# Antibody variants against Arabidopsis AGD1

The target is ADP-ribosylation factor GTPase-activating protein AGD1 from Arabidopsis thaliana.

Target sequence: MHFAKLDDSPMFRQQMQSMEESAELLRLRCLRFYKGCRKYTEGLGEGYDADIGFVNALESFGGGHNDPVCVAFGGPVMTKFTIALREIGTYKEVLRSQVEHMLSDRLLQFVNGDVHEVKEARKRFDKATITYDQAREKYLSLRKSTRLDVAATIEEDLHSARTTFEQARFHLVSALSNAESKKRFEFLEAVSGTMDAHLRFFKQGYELLHQMEPFINQVLAYAHQ

Starting antibody Fv, numbered sequentially along each chain: VH: EVQLQESGPGLVKPSETLSLTCTVSGGSISDYYITWIRQPPGKGLEWMGTIYRNGSTHYNTAVQSRVTISVDTSKNQFSLKLSSVTAADTAVYYCARHETDSSGAFDIWGQGTMVTVSS VL: DIVMTQTPLSLSVTPGQPASISCRSSQSLLYSSGKTYLEWYLQKPGQSPQLLIYKVSNRFSGVPDRFSGSGSGTDFTLKISRVEAEDVGVYYCMQYIEVPYTFGQGTKLEIK

Nothing here is measured: all structures and outcomes are computed predictions.

## 1. Heavy N54→S + light V99→L

Q: Is heavy N54→S + light V99→L neutral for predicted binding?

A: No, it is beneficial, and this candidate becomes the baseline. In CDR-H2, heavy N54 rests against target H2 and M19, while the smaller serine keeps only M19. In CDR-L3, leucine meets target Q14 as valine does. These contacts do not explain the gain, and neither edit can be credited alone.

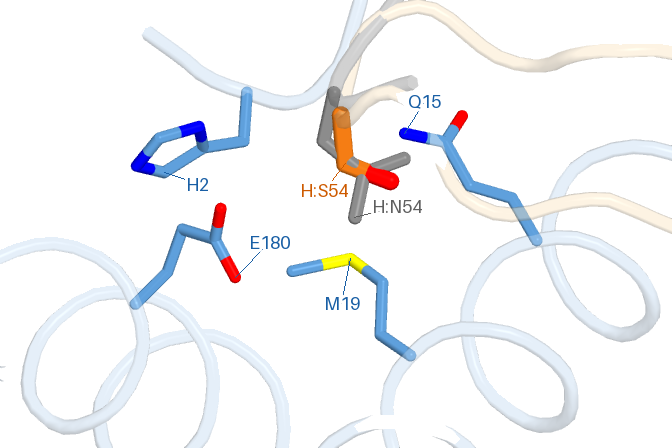
Heavy N54→S, with the old side chain gray, the new one orange, and target H2, Q15, M19 and E180 blue. Dashes in these pictures mark polar contacts in a single prediction; the description keeps to bonds found in a majority of the models.

## 2. Light L99→E

Q: Is light L99→E expected to harm binding?

A: Yes, severely, so leucine stays. Light L99 lies against target Q14; with glutamate, the antibody cannot be placed reliably. Since valine and leucine both fit, the position probably prefers a nonpolar side chain to a charge that is costly to shield from water.

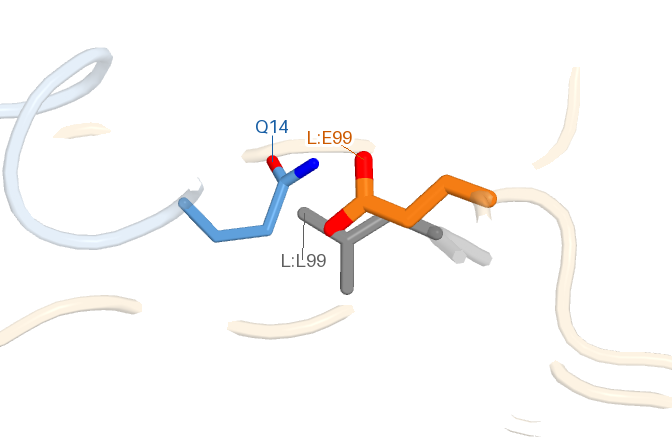
Light L99→E beside target Q14.

## 3. Heavy S56→D + light Y37→W

Q: Would heavy S56→D + light Y37→W bind more weakly than the baseline, or more strongly?

A: More weakly, by prediction, and neither edit is kept. Heavy S56 hydrogen-bonds to target S18, whereas aspartate bonds to target H2 and Q15. In CDR-L1, tryptophan keeps the tyrosine's contact with target P10 and adds S9. The antibody shifts: heavy Y33 loses its bond to target Q15, and heavy Y52 leaves target Q14 and Q15. The new contacts apparently cannot compensate, though either edit could be responsible.

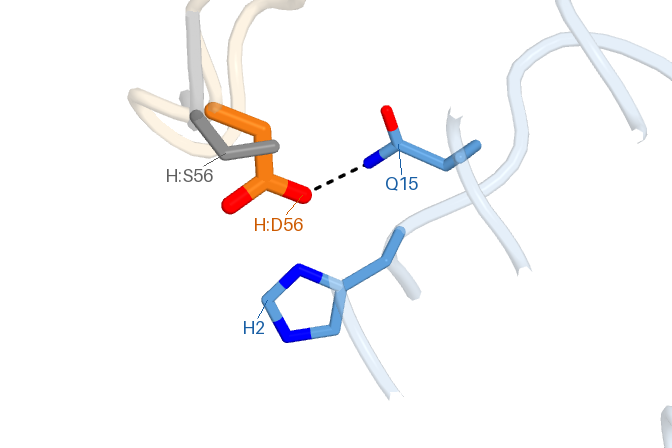
Heavy S56→D near target H2 and Q15, with the old antibody overlaid on the new pose.

## 4. Heavy R53→G + light Y31→H

Q: How does predicted affinity change with heavy R53→G + light Y31→H?

A: It falls sharply, and the baseline stands. Heavy R53 bonds to the backbone of target M1 and lies along H2, F3 and A4. Light Y31 covers target D8, S9, P10 and R13, hydrogen-bonding to D8 and R13. The candidate has no dependable placement. Glycine removes a side chain and histidine lacks tyrosine's reach, so either loss could matter.

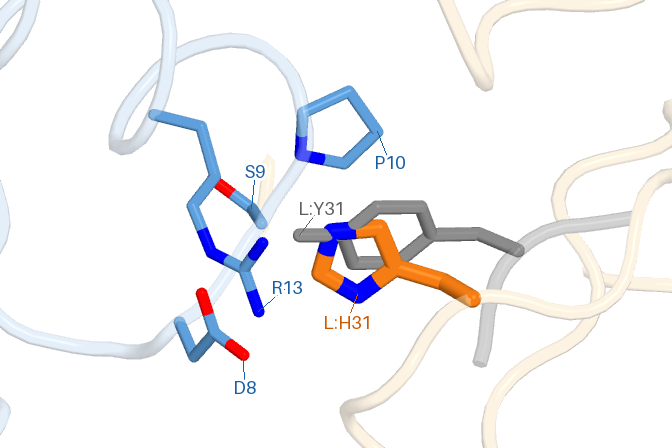
Light Y31→H with target D8, S9, P10 and R13.

## 5. Heavy R53→S + heavy T100→W

Q: Tighter or looser modelled binding after heavy R53→S + heavy T100→W?

A: Neither, really, so the baseline is unchanged. Serine trades arginine's contacts for hydrogen bonds to target Q15 and the backbone of H2 and A4. In CDR-H3, tryptophan keeps threonine's contact with target K5 and adds A4. Meanwhile, light Y31 no longer lies snugly against target D8 and R13. Gains and losses may cancel.

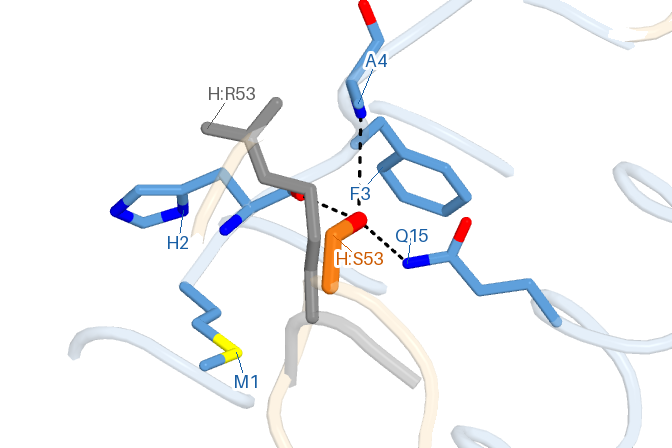
Heavy R53→S with target M1, H2, F3, A4 and Q15.

## 6. Heavy R53→T + heavy S56→T

Q: Does heavy R53→T + heavy S56→T reduce predicted affinity?

A: No, it raises it, and both edits enter the baseline. Heavy T53 replaces arginine's bond to target M1 with bonds to Q15 and the H2 backbone, while still touching A4. Heavy T56 keeps serine's bond to target S18 and also reaches M19 and S22, although heavy T57 loses its backbone bond to target S18. Threonine pairs a hydroxyl with a methyl group, which plausibly suits this partly polar surface. The edits' shares are not separated here.

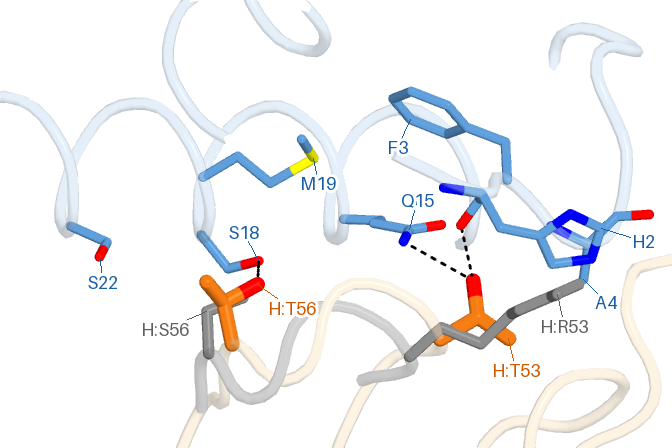
Heavy R53→T + heavy S56→T among target H2, F3, A4, Q15, S18, M19 and S22.

## 7. Heavy D101→Q

Q: Is heavy D101→Q neutral as far as computed binding goes?

A: Yes, roughly, and aspartate is retained. Heavy D101 in CDR-H3 contacts target S9 and M11, while glutamine only grazes K5. New contacts elsewhere, including a backbone bond from heavy T100 to target K5, may offset the loss.

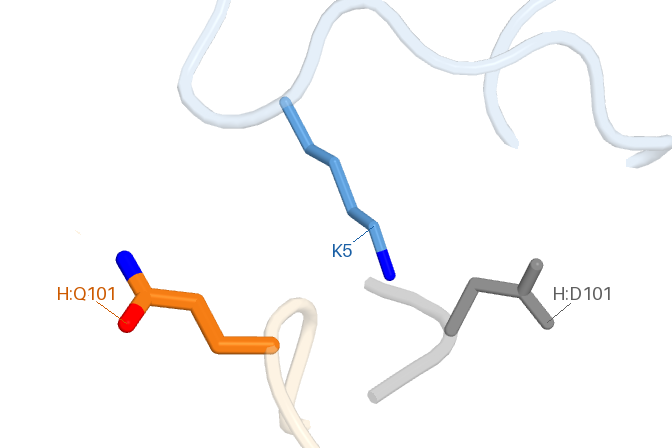
Heavy D101→Q near target K5, with the old antibody overlaid on the new pose.

## 8. Heavy H58→D

Q: Is heavy H58→D likely to harm predicted binding?

A: No, it looks neutral, and the baseline stays. Heavy H58 in CDR-H2 lies against target Q14, Q17 and S18 and hydrogen-bonds to E21. Aspartate instead puts a negative charge near that glutamate. A new bond from heavy S102 to target K5 perhaps balances the repulsion.

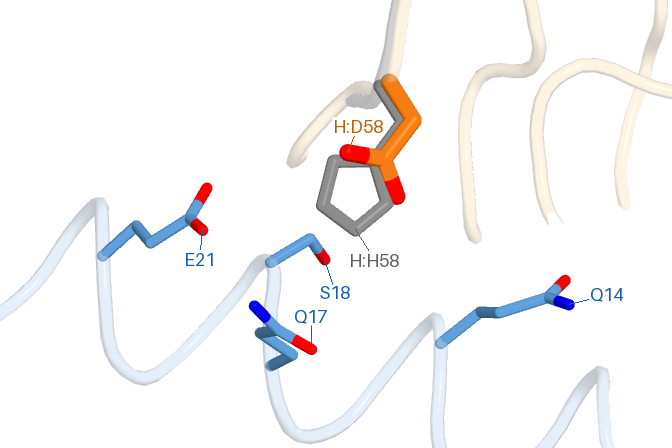
Heavy H58→D with target Q14, Q17, S18 and E21.

## 9. Heavy T53→R

Q: Would the heavy T53→R candidate bind more weakly or more strongly than the baseline?

A: Far more weakly, according to the prediction, so threonine stays. Heavy T53 bonds to target Q15 and the H2 backbone; with arginine, no trustworthy arrangement emerges. This isolates the value of heavy T53 in this baseline. Arginine does fit earlier designs carrying heavy S56, so its cost seems to depend on the surrounding loop.

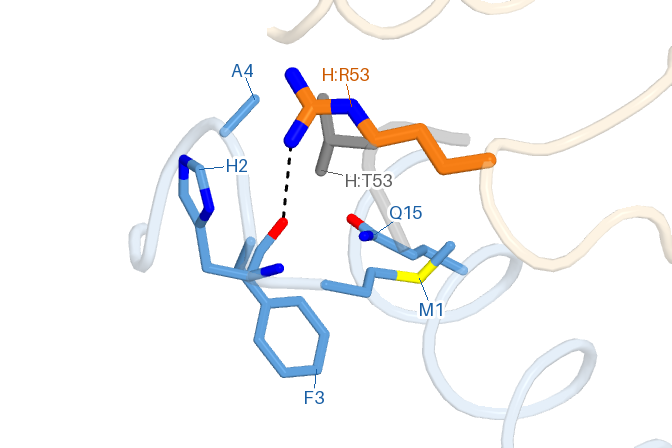
Heavy T53→R with target M1, H2, F3, A4 and Q15.

## 10. Light I97→S

Q: What happens to predicted affinity with light I97→S?

A: It drops steeply, and the edit is discarded. Light I97 only brushes target P10 and Q14, yet serine leaves the antibody's placement uncertain. Such faint contacts do not explain the drop; isoleucine may help shape CDR-L3.

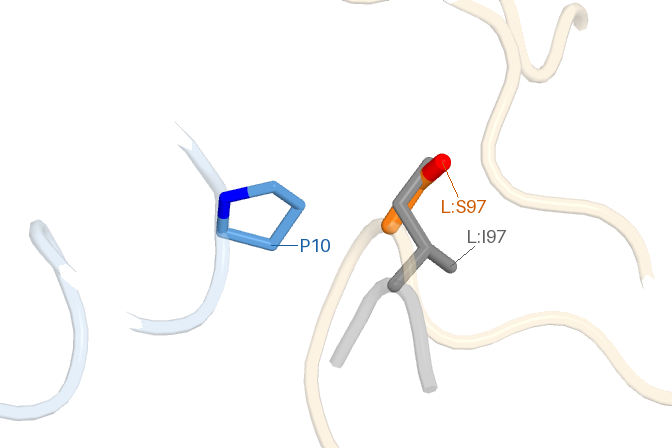
Light I97→S near target P10.

## 11. Heavy S54→A

Q: Is binding predicted to be tighter or looser after heavy S54→A?

A: Much looser, so serine remains. In this baseline, heavy S54 hydrogen-bonds to target Q15 and touches M19. Alanine yields no reliable complex. It lacks only the hydroxyl, which suggests that this group's hydrogen bonding matters.

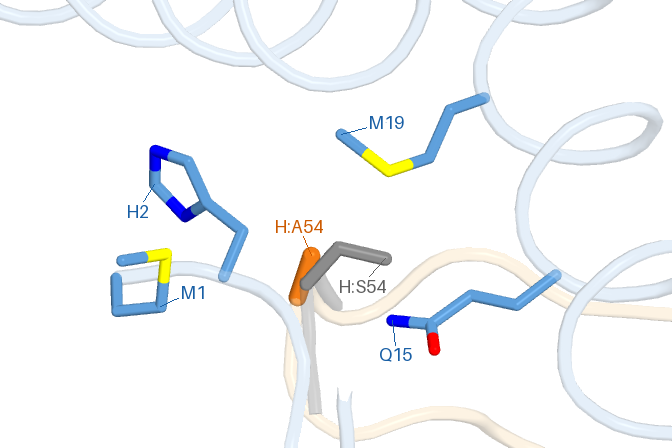
Heavy S54→A with target M1, H2, Q15 and M19.

## 12. Heavy H58→N

Q: Does heavy H58→N lower the computed affinity?

A: No, it raises it, and this candidate becomes the baseline. Asparagine gives up histidine's contacts, including the bond to target E21, and bonds to the backbone of target Q14. Backbone bonds also appear from heavy S54 to target H2 and from light I97 to target Q14. Since the similarly sized aspartate brings no gain, an uncharged hydrogen-bond donor of this size seems the better match.

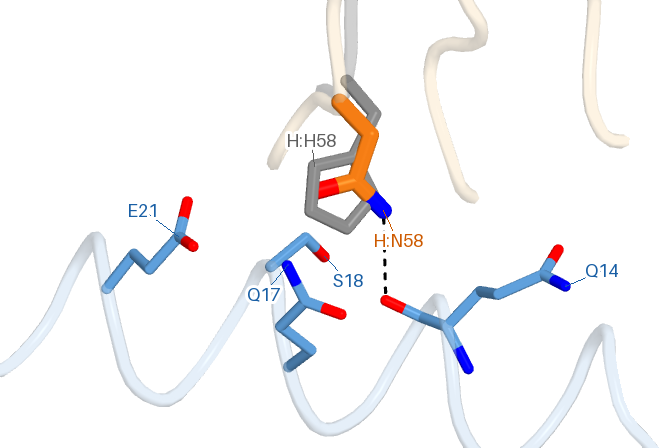
Heavy H58→N with target Q14, Q17, S18 and E21.

## 13. Heavy T56→W

Q: Is heavy T56→W a neutral edit for modelled binding?

A: No, it is strongly detrimental, and threonine is kept. Tryptophan still touches target M19 and S22 and reaches M1 and E180, but forfeits the bond to S18. Heavy Y33 also loses target Q15, and heavy Y52 loses target Q14. The bulky ring probably disturbs how its neighbours sit on the helix.

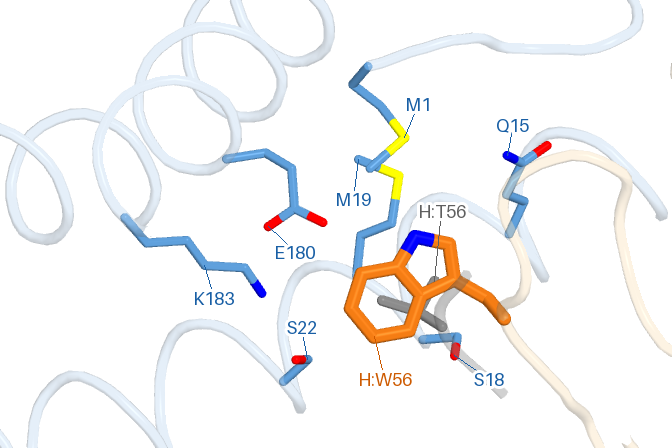
Heavy T56→W with target M1, Q15, S18, M19, S22, E180 and K183.

## 14. Heavy Y33→Q

Q: Is heavy Y33→Q expected to hurt binding?

A: Yes, it is likely harmful, and the baseline holds. Heavy Y33 in CDR-H1 leans on target Q15 and hydrogen-bonds to it, whereas glutamine scarcely reaches A4 and Q15. Heavy T53 loses its own bond to target Q15, suggesting that the tyrosine also supports nearby contacts.

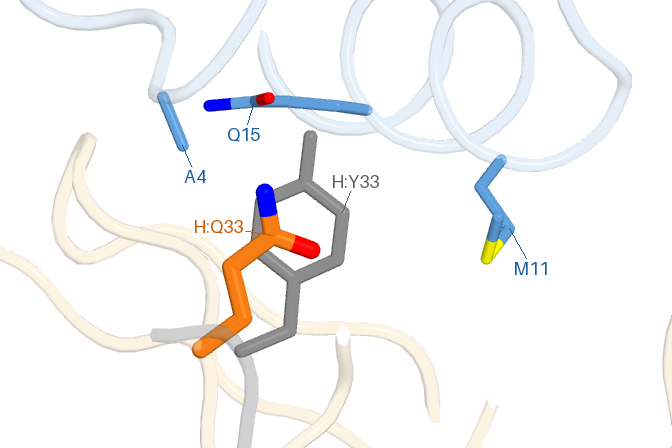
Heavy Y33→Q with target A4, M11 and Q15.

## The resulting design and what AGD1 favors

Candidate 12 is the best overall, carrying heavy R53→T + heavy N54→S + heavy S56→T + heavy H58→N + light V99→L. It ranks far above the start, with moderate confidence in its predicted interface.

Final sequence: VH: EVQLQESGPGLVKPSETLSLTCTVSGGSISDYYITWIRQPPGKGLEWMGTIYTSGTTNYNTAVQSRVTISVDTSKNQFSLKLSSVTAADTAVYYCARHETDSSGAFDIWGQGTMVTVSS VL: DIVMTQTPLSLSVTPGQPASISCRSSQSLLYSSGKTYLEWYLQKPGQSPQLLIYKVSNRFSGVPDRFSGSGSGTDFTLKISRVEAEDVGVYYCMQYIELPYTFGQGTKLEIK

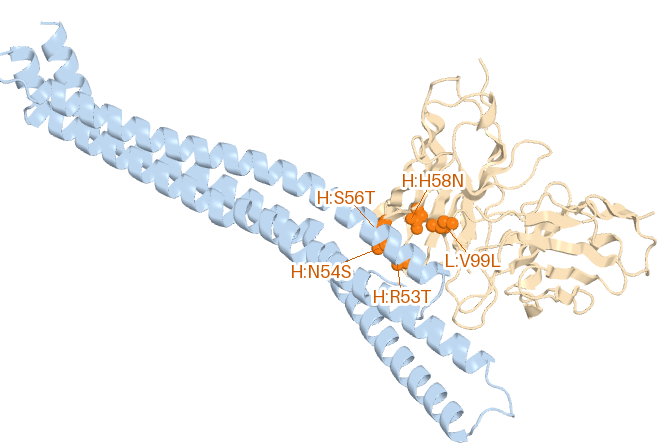
The whole final complex, with the target pale blue, the antibody pale orange, and side chains that differ from the start as orange spheres.

The predictions favor compact, uncharged polar side chains in CDR-H2: heavy T53 and S54 for target Q15 and the N-terminal backbone, heavy T56 for target S18, and heavy N58 for the backbone of target Q14.

Tyrosines carry much of the remaining modelled interface. Heavy Y33, heavy Y52 and light Y101 surround target Q14 and Q15, while light Y31 and Y37 cover the patch around target P10. Of these, only heavy Y33 is tested alone. Light positions 97 and 99 do best with nonpolar side chains.

The predictions argue against great bulk at heavy 56, arginine at heavy 53 alongside heavy T56, removing the hydroxyl at heavy 54 or the ring at heavy 33, serine at light 97, and a negative charge at light 99. They favor preserving the contacts around target Q14, Q15 and S18 over trading them for new ones farther away.